The starting design is a 119-residue nanobody set against a CopG family transcriptional regulator from the Rhizobium/Agrobacterium group. Every structure described here, and every gain, loss or tie in binding, is computed rather than measured.

Target sequence: MNKRVTIEMPDEMHKLVAEYAAKAGAEPDAYVKEILEQHLEDLHDIAAAEAAMERIRNGERTYTWEEMERELGLED

Starting nanobody: DVQLVESGGGLVQAGGSLRLSCAASGFTIENKYMYWGRQAPGKGREWVSGIIIYNGDTAYAKSVKGRFTISRDNAKNTLYLQMNNLKPEDTALYYCARFRSLGGGKSYWGQGTQVTVSS

This is the structural model for those sequences.
């Protein structure tokens, strides 16, 4: 189920959002949502990577590719 | 749209060096965690090294620590792996990857570049 958030922005910013959304072939709200999703994913992935790398530095074993992806994703 | 292209592999004698490159397109690497993995013939894929691009924080598999160095060039949107003092057991197909959690939790990776180390 989706939640709604309303954001006020200056007229010039709103115009730029509409312009760049159109260039990307997207509706303005979808464009903003995609940017936010990518930013949040980056933050989450970096936090997970820091935790996983600390565990690697404290451990003395070889990781498989699949184990590394699990460390990055499963422990959120 | 997202693509990773590895290059720089080849045949090298034990004790030698190679530098691998991974050119990224469809995204910028700067705010990502990226890593190298490898797969030897008949073996599963092994994680080798990772880097948090924006701050340069790195980690290495025990088997390569001290011999391999992961790095990047944000201006070229490219990830590197410098491999020194290569051993026959380093023979593998080397992949670079970007992990992503949204949309299914799977990494993007390329086709790989072959490294063969002769004794």
């Amino acid at each position: 189920m989706n939640k709604r958030v309303t954001i006020e922005m200056p007229d010039e910013m709103h115009k730029l959002v509409a312009e760049y959304a159109a260039k990307a072939g997207a509706e303005p709200d979808a464009y903003v949502k995609e940017i936010l999703e990518q930013h949040l994913e980056d933050l989450h992935d970096i936090a997970a990577a820091e935790a996983a790398m600390e565990r690697i530095r404290n451990g003395e074993r070889t990781y498989t590719w699949e184990e590394m992806e699990r460390e990055l994703g499963l422990e959120d | 749209d997202v693509q990773l292209v590895e290059s720089g592999g080849g045949l090298v004698q034990a004790g030698g060096s190679l530098r691998l490159s991974c050119a990224a397109s469809g995204f910028t690497i700067e705010n990502k965690y990226m890593y190298w993995g490898r797969q030897a013939p008949g073996k599963g894929r092994e994680w080798v090294s990772g880097i948090i691009i924006y701050n340069g924080d790195t980690a290495y598999a025990k088997s390569v620590k001290g011999r391999f160095t992961i790095s990047r060039d944000n201006a070229k949107n490219t990830l590197y792996l410098q491999m020194n003092n290569l051993k026959p057991e380093d023979t593998a197909l080397y992949y670079c990857a970007r992990f992503r959690s949204l949309g299914g939790g799977k990494s993007y990776w390329g086709q790989g570049t072959q490294v063969t180390v002769s004794s």

Residues are numbered sequentially along each chain, not by an antibody scheme. The binder's CDR loops lie along an acidic target helix. Binder Lys32 and Arg100 form salt bridges with target Asp42 and Glu41 respectively, and binder Ser101 hydrogen-bonds to target Asp45. Further along, binder Tyr33, Ile52 and Tyr54 cover a nonpolar patch made of target Ile46, Ala49 and Met53. The binder's framework holds the next stretch, with Arg45, Tyr95 and Trp109 gathered around target Trp65, while Phe99 in CDR3 reaches target Glu69 and Leu72. This design is the first parent sequence, the running best from which each mutant is made and against which it is judged.

Should the binder swaps Gly50 to Arg and Tyr54 to Phe be adopted, the target is predicted to be held far more weakly. In the parent's CDR2, Gly50 only grazes target Met53, and Tyr54 rests on target Ile46. The mutant cannot be placed reliably, so its contacts are unknown. A long, charged arginine may not fit where glycine sat, though its effect cannot be separated from that of the lost tyrosine hydroxyl.

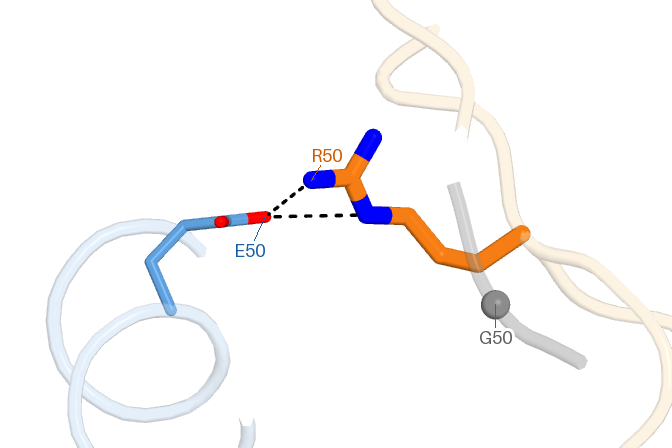
Binder Gly50 to Arg is shown near target Glu50, with the old side chain gray, the new one orange and the target's residues blue. These views use one predicted model apiece and draw its polar contacts as dashes; the text follows the consensus of the predictions, so the two can differ.

The binder with Tyr54 to Met and Ser101 to Asp is expected to bind less avidly than the parent sequence. The swaps remove the ring lying on target Ile46 and the hydroxyl bonded to target Asp45, and no dependable structure shows what replaces those contacts. Aspartate would bring negative charge close to target Glu41 and Asp45, so repulsion is plausible, but the methionine may also contribute.

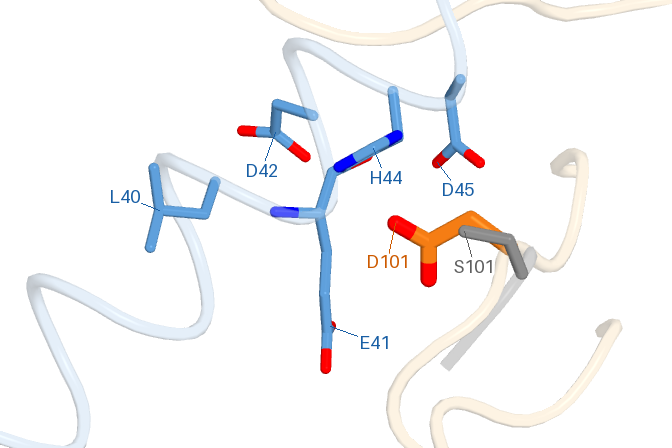
Binder Ser101 to Asp is shown with target Leu40, Glu41, Asp42, His44 and Asp45.

For Thr58 to Gln, the computed consequence for complex formation is essentially no difference. This CDR2 residue bonds to target Arg57 through its backbone both before and after, which probably explains why the side chain can change. Elsewhere, binder Lys62 loses its salt bridge to target Glu60 and binder Leu102 leaves target Glu37, at no apparent cost. The swap is not carried forward.

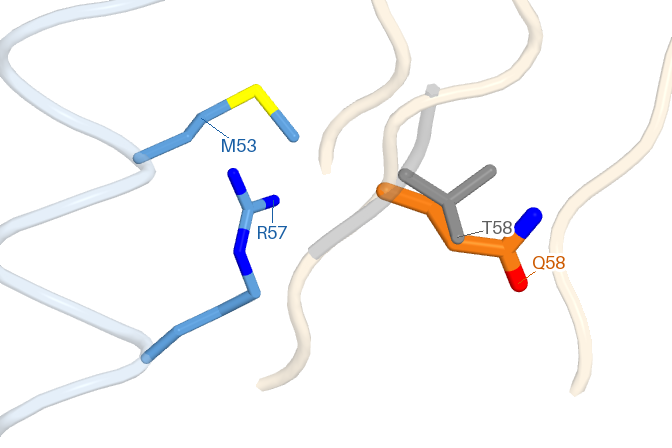
Binder Thr58 to Gln is shown beside target Met53 and Arg57.

According to the prediction, Ser101 to Tyr makes the binder worse at holding the target. The CDR3 serine bonds to target Glu41 through its backbone and to target Asp45 through its side chain, whereas the mutant's placement is uncertain. Taken with the aspartate mutant, this suggests that a small, neutral hydrogen-bond donor suits a position so close to the acidic helix.

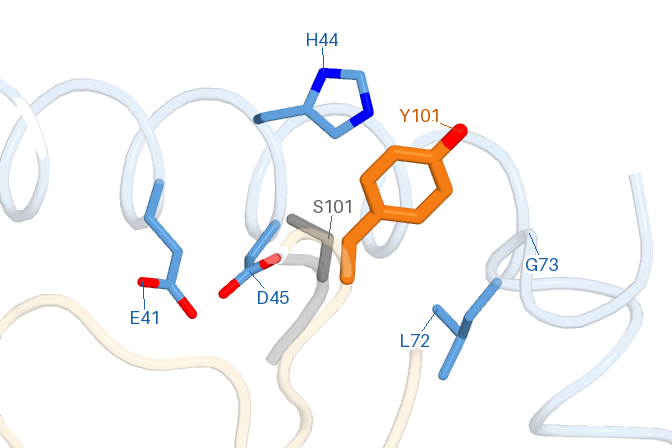
Binder Ser101 to Tyr is shown among target Glu41, His44, Asp45, Leu72 and Gly73.

Here is the call for Arg98 to Tyr: predicted binding is up. The arginine, near the start of CDR3, only brushes target Glu41, and the tyrosine makes no lasting contact, so direct interactions do not explain the gain. Elsewhere, binder Gly104 gains a backbone-to-backbone hydrogen bond with target Glu75, binder Tyr35 meets target Leu72, and binder Arg100 settles against target Glu41. In exchange, binder Phe99 leaves target Asp45, binder Leu102 leaves target Glu37, and binder Ser107 loses its backbone bond to target Glu69. The tyrosine may act by reshaping the loop. This mutant becomes the parent sequence.

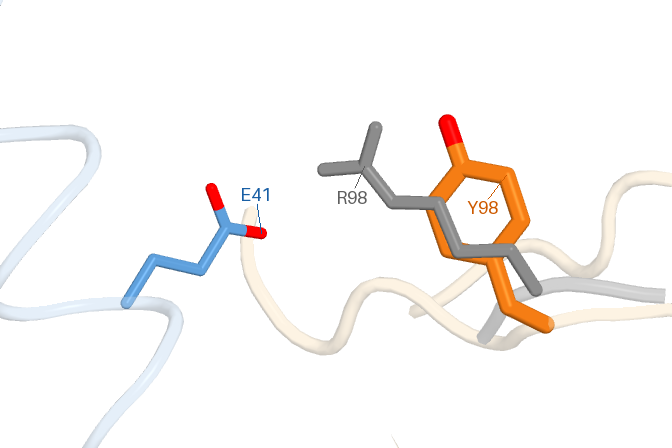
Binder Arg98 to Tyr is shown with target Glu41.

Should Ile52 to Leu and Gly104 to His be adopted, the target is expected to be held more weakly. Leucine keeps the contacts with target Ala49, Glu50 and Met53 and adds Ile46, while binder Tyr54 gains a hydrogen bond to target Glu50. Histidine, however, gives up the backbone bond to target Glu75, and binder Phe99 comes away from target Glu69 and Gly73. The losses cluster in CDR3, which points toward the glycine swap without isolating it.

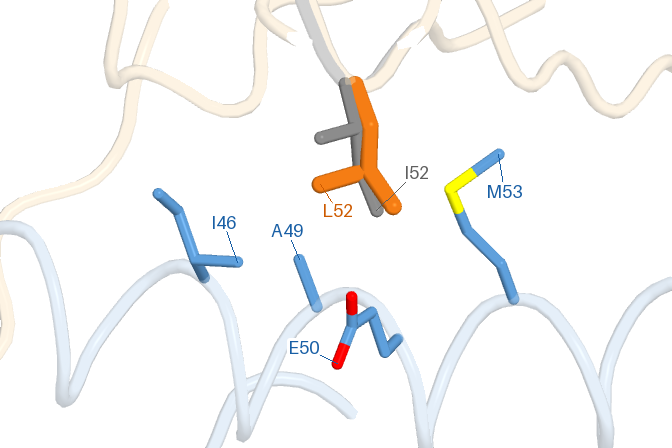
Binder Ile52 to Leu is shown against target Ile46, Ala49, Glu50 and Met53.

The binder with Lys32 to Asn and Leu102 to Lys is predicted to bind far less avidly than the parent sequence. In CDR1, the shorter, neutral asparagine loses the salt bridge to target Asp42 and finds no steady partner. In CDR3, the new lysine keeps the contacts with target Glu41 and forms a salt bridge to target Glu34. Binder Phe99 also shifts from target Glu69 and Gly73 toward Asp45. A new charge pair elsewhere on the helix apparently does not make up for what is lost.

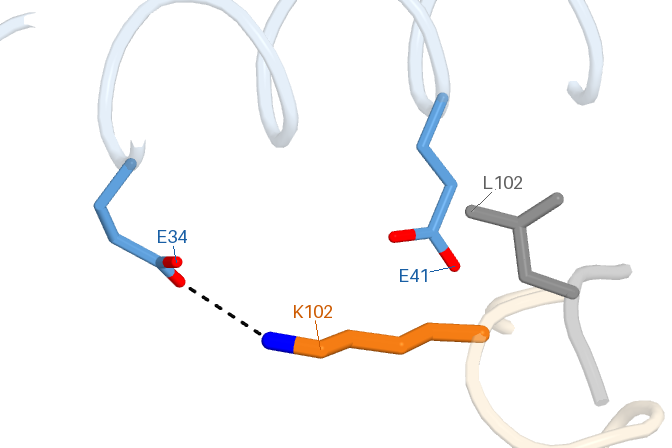
Binder Leu102 to Lys is shown with target Glu34 and Glu41.

For Lys32 to Tyr, the modelled consequence for complex formation is a large loss. Lysine lies against target Asp42 and pairs with its charge, which tyrosine cannot do. The mutant has no trustworthy docked structure, but this swap stands alone, and both neutral replacements tried here accompany steep declines. The salt bridge is therefore a likely anchor.

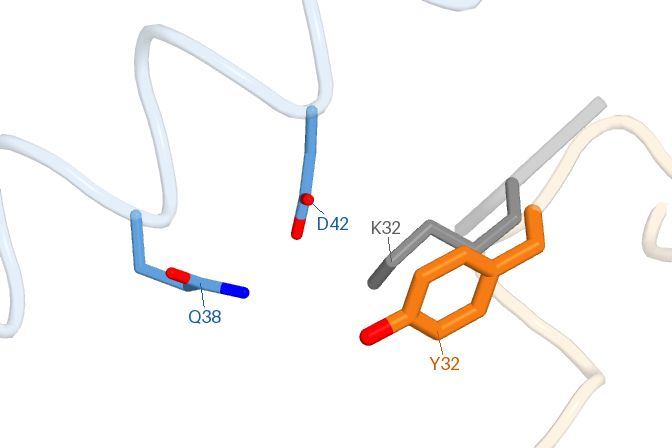
Binder Lys32 to Tyr is shown near target Gln38 and Asp42.

According to the prediction, Tyr33 to Asn with Phe99 to Tyr makes the binder worse at holding the target. The CDR1 ring at position 33 spans target Ala49, Met53 and Leu72. Asparagine touches target Ile46 and Ala49 and bonds to the backbone of Asp45, but no longer reaches Met53 or Leu72. Binder Tyr99 retains target Glu69 and Leu72 while losing Gly73 and Leu74, and the bond from binder Gly104 to target Glu75 disappears. Both swaps add polarity around a largely nonpolar patch, a possible reason for the decline.

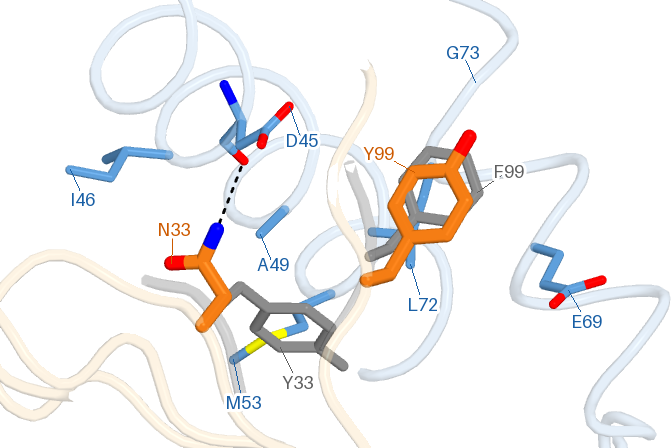
Binder Tyr33 to Asn and Phe99 to Tyr are shown with target residues including Asp45, Ala49, Met53, Glu69 and Leu72.

Here is the call for Phe99 to Gly with Ser107 to Met: computed binding is down. Glycine leaves only glancing contacts with target Asp45 and Leu74, where the ring covered target Glu69, Leu72, Gly73 and Leu74. Methionine lies against target Glu69 and Leu74 but forfeits the serine's hydrogen bond to Glu69. Binder Gly104 and Trp109 also lose target Glu75 and Trp65 respectively. A cavity at position 99, the missing hydrogen bonds or both could be responsible.

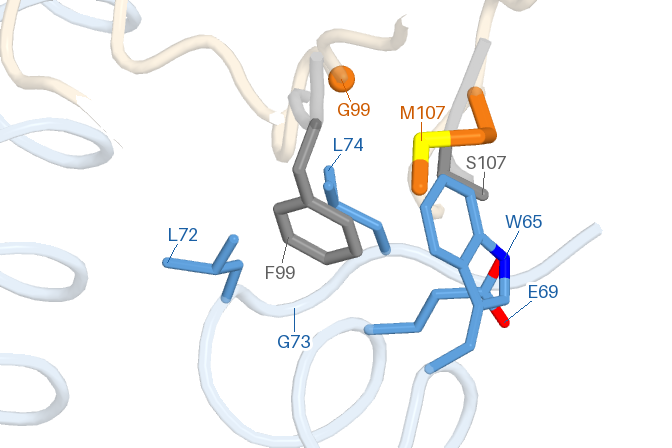
Binder Phe99 to Gly and Ser107 to Met are shown with target Trp65, Glu69, Leu72, Gly73 and Leu74.

Should Ile52 to Ser and Lys106 to Val be adopted, the predicted hold on the target is far weaker. Binder Ile52 sits against target Ala49, Glu50 and Met53, whereas Lys106 in CDR3 has no persistent contact. The mutant yields no reliable arrangement. Lost nonpolar cover at position 52 is the simpler inference, although removing a positive charge near an acidic target may matter too.

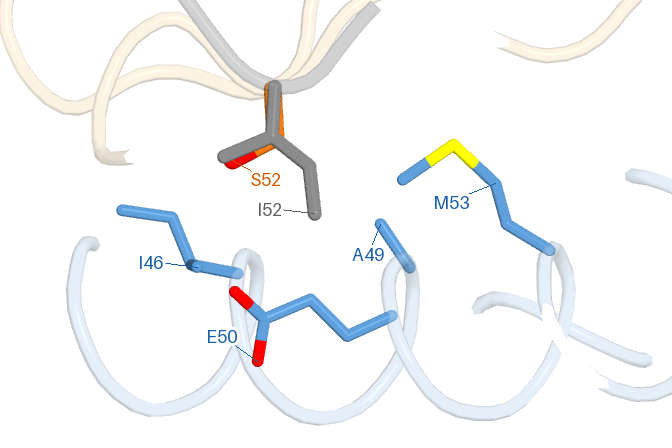
Binder Ile52 to Ser is shown with target Ile46, Ala49, Glu50 and Met53.

The binder with Ile52 to Tyr is expected to bind far less avidly than the parent sequence. A large ring replaces the compact side chain lying on the target helix around Met53, and the complex can no longer be modelled with confidence. Crowding is a reasonable guess. Alongside the serine and leucine mutants, this suggests a site particular about both size and shape.

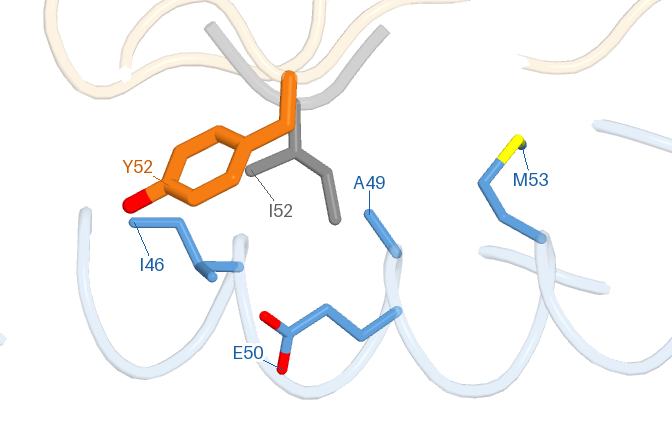
Binder Ile52 to Tyr is shown beside target Ile46, Ala49, Glu50 and Met53.

For Tyr54 to His, the predicted consequence for complex formation is no appreciable difference. Histidine only skims target Ile46, where tyrosine made fuller contact, but binder Ile52 now touches that residue and may compensate. The parent sequence keeps its tyrosine.

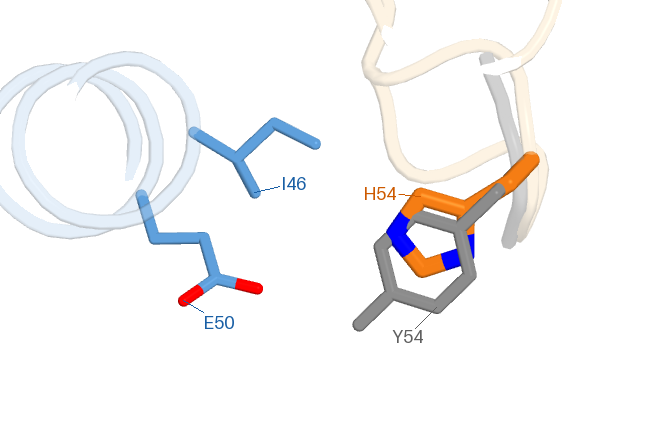
Binder Tyr54 to His is shown with target Ile46 and Glu50.

According to the prediction, Leu102 to Val leaves the binder about as good at holding the target as before. Valine still leans on target Glu41, although the backbone bonds to that residue from binder positions 101 and 102 are lost. Binder Ile52 also takes over from Tyr54 at target Ile46. This part of CDR3 seems to tolerate a smaller nonpolar side chain, but the swap is not kept.

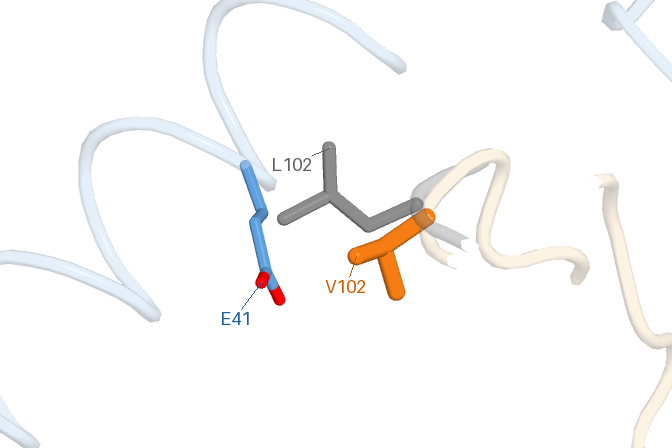
Binder Leu102 to Val is shown next to target Glu41.

Here is the call for Tyr33 to Phe with Phe99 to Val: predicted binding is sharply up. Binder Phe33 keeps target Ala49, Met53 and Leu72, while binder Val99 keeps target Glu69 and Leu72 and releases Gly73 and Leu74. Binder Ile52 gains target Ile46, and binder Trp47 loses its backbone bond to target Tyr63. These contacts alone do not explain so large a gain. Shedding a hydroxyl and trimming a bulky neighbor may let both residues fit better around target Leu72, but neither swap can be credited separately. Both enter the parent sequence.

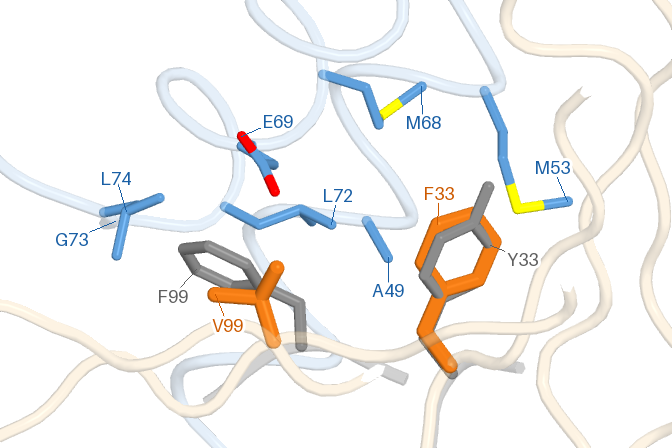
Binder Tyr33 to Phe and Phe99 to Val are shown with target residues including Ala49, Met53, Met68, Glu69 and Leu72.

Should Gly104 to Leu and Gly105 to Ala be adopted, the target is predicted to be held far more weakly. Leucine loses the backbone bond to target Glu75 and makes no stable contact, while alanine, much like the glycine before it, merely brushes target Leu74. Binder Trp47 regains its bond to target Tyr63, and binder Ser101 and Leu102 pick up target Gly73 and His44 respectively, without offsetting the loss. The glycines may permit a CDR3 turn that other residues adopt poorly.

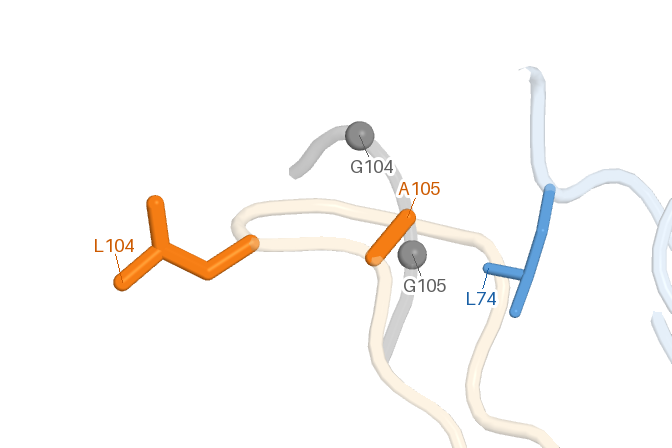
Binder Gly104 to Leu and Gly105 to Ala are shown near target Leu74, with the old binder laid onto the new pose.

The best design overall carries Tyr33 to Phe, Arg98 to Tyr and Phe99 to Val. It is predicted to bind far better than the starting design, and its interface is modelled with confidence.

Final nanobody: DVQLVESGGGLVQAGGSLRLSCAASGFTIENKFMYWGRQAPGKGREWVSGIIIYNGDTAYAKSVKGRFTISRDNAKNTLYLQMNNLKPEDTALYYCAYVRSLGGGKSYWGQGTQVTVSS

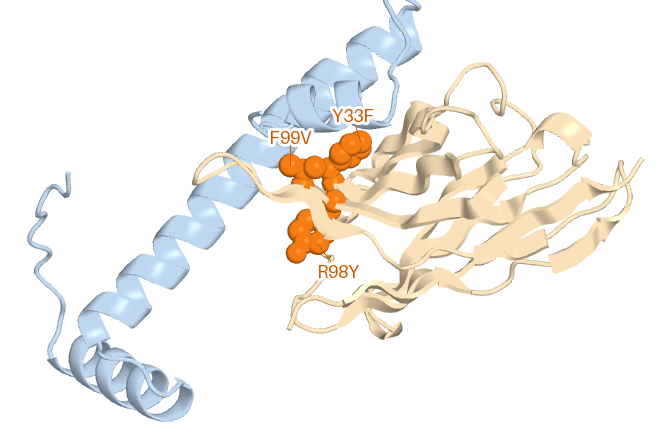
The whole final complex is shown with the target pale blue, the binder pale orange and the side chains that differ from the start as orange spheres.

The predictions favor a binder that meets this target's acidic helix with positive charges and small hydrogen-bond donors: Lys32 for target Asp42, Arg100 for target Glu41 and Ser101 for target Asp45. Over the nonpolar surface of target Ile46, Ala49, Met53 and Leu72, they favor binder Ile52 and the pairing of Phe33 with Val99. In CDR3 they prefer Tyr98, probably for its effect on loop shape, and glycines at 104 and 105, since every mutant that loses the backbone bond to target Glu75 fares worse. The framework contacts around target Trp65 remain in the final design, though no swap tests them. Binder positions 54, 58 and 102 tolerate histidine, glutamine and valine respectively, without gain. The clearest things to avoid are losing the lysine at 32 and placing a bulky ring at 52 or 101. On the weaker evidence of paired swaps, the predictions also disfavor arginine at 50, small polar residues at 33 or 52, glycine or tyrosine at 99, and an acid at 101.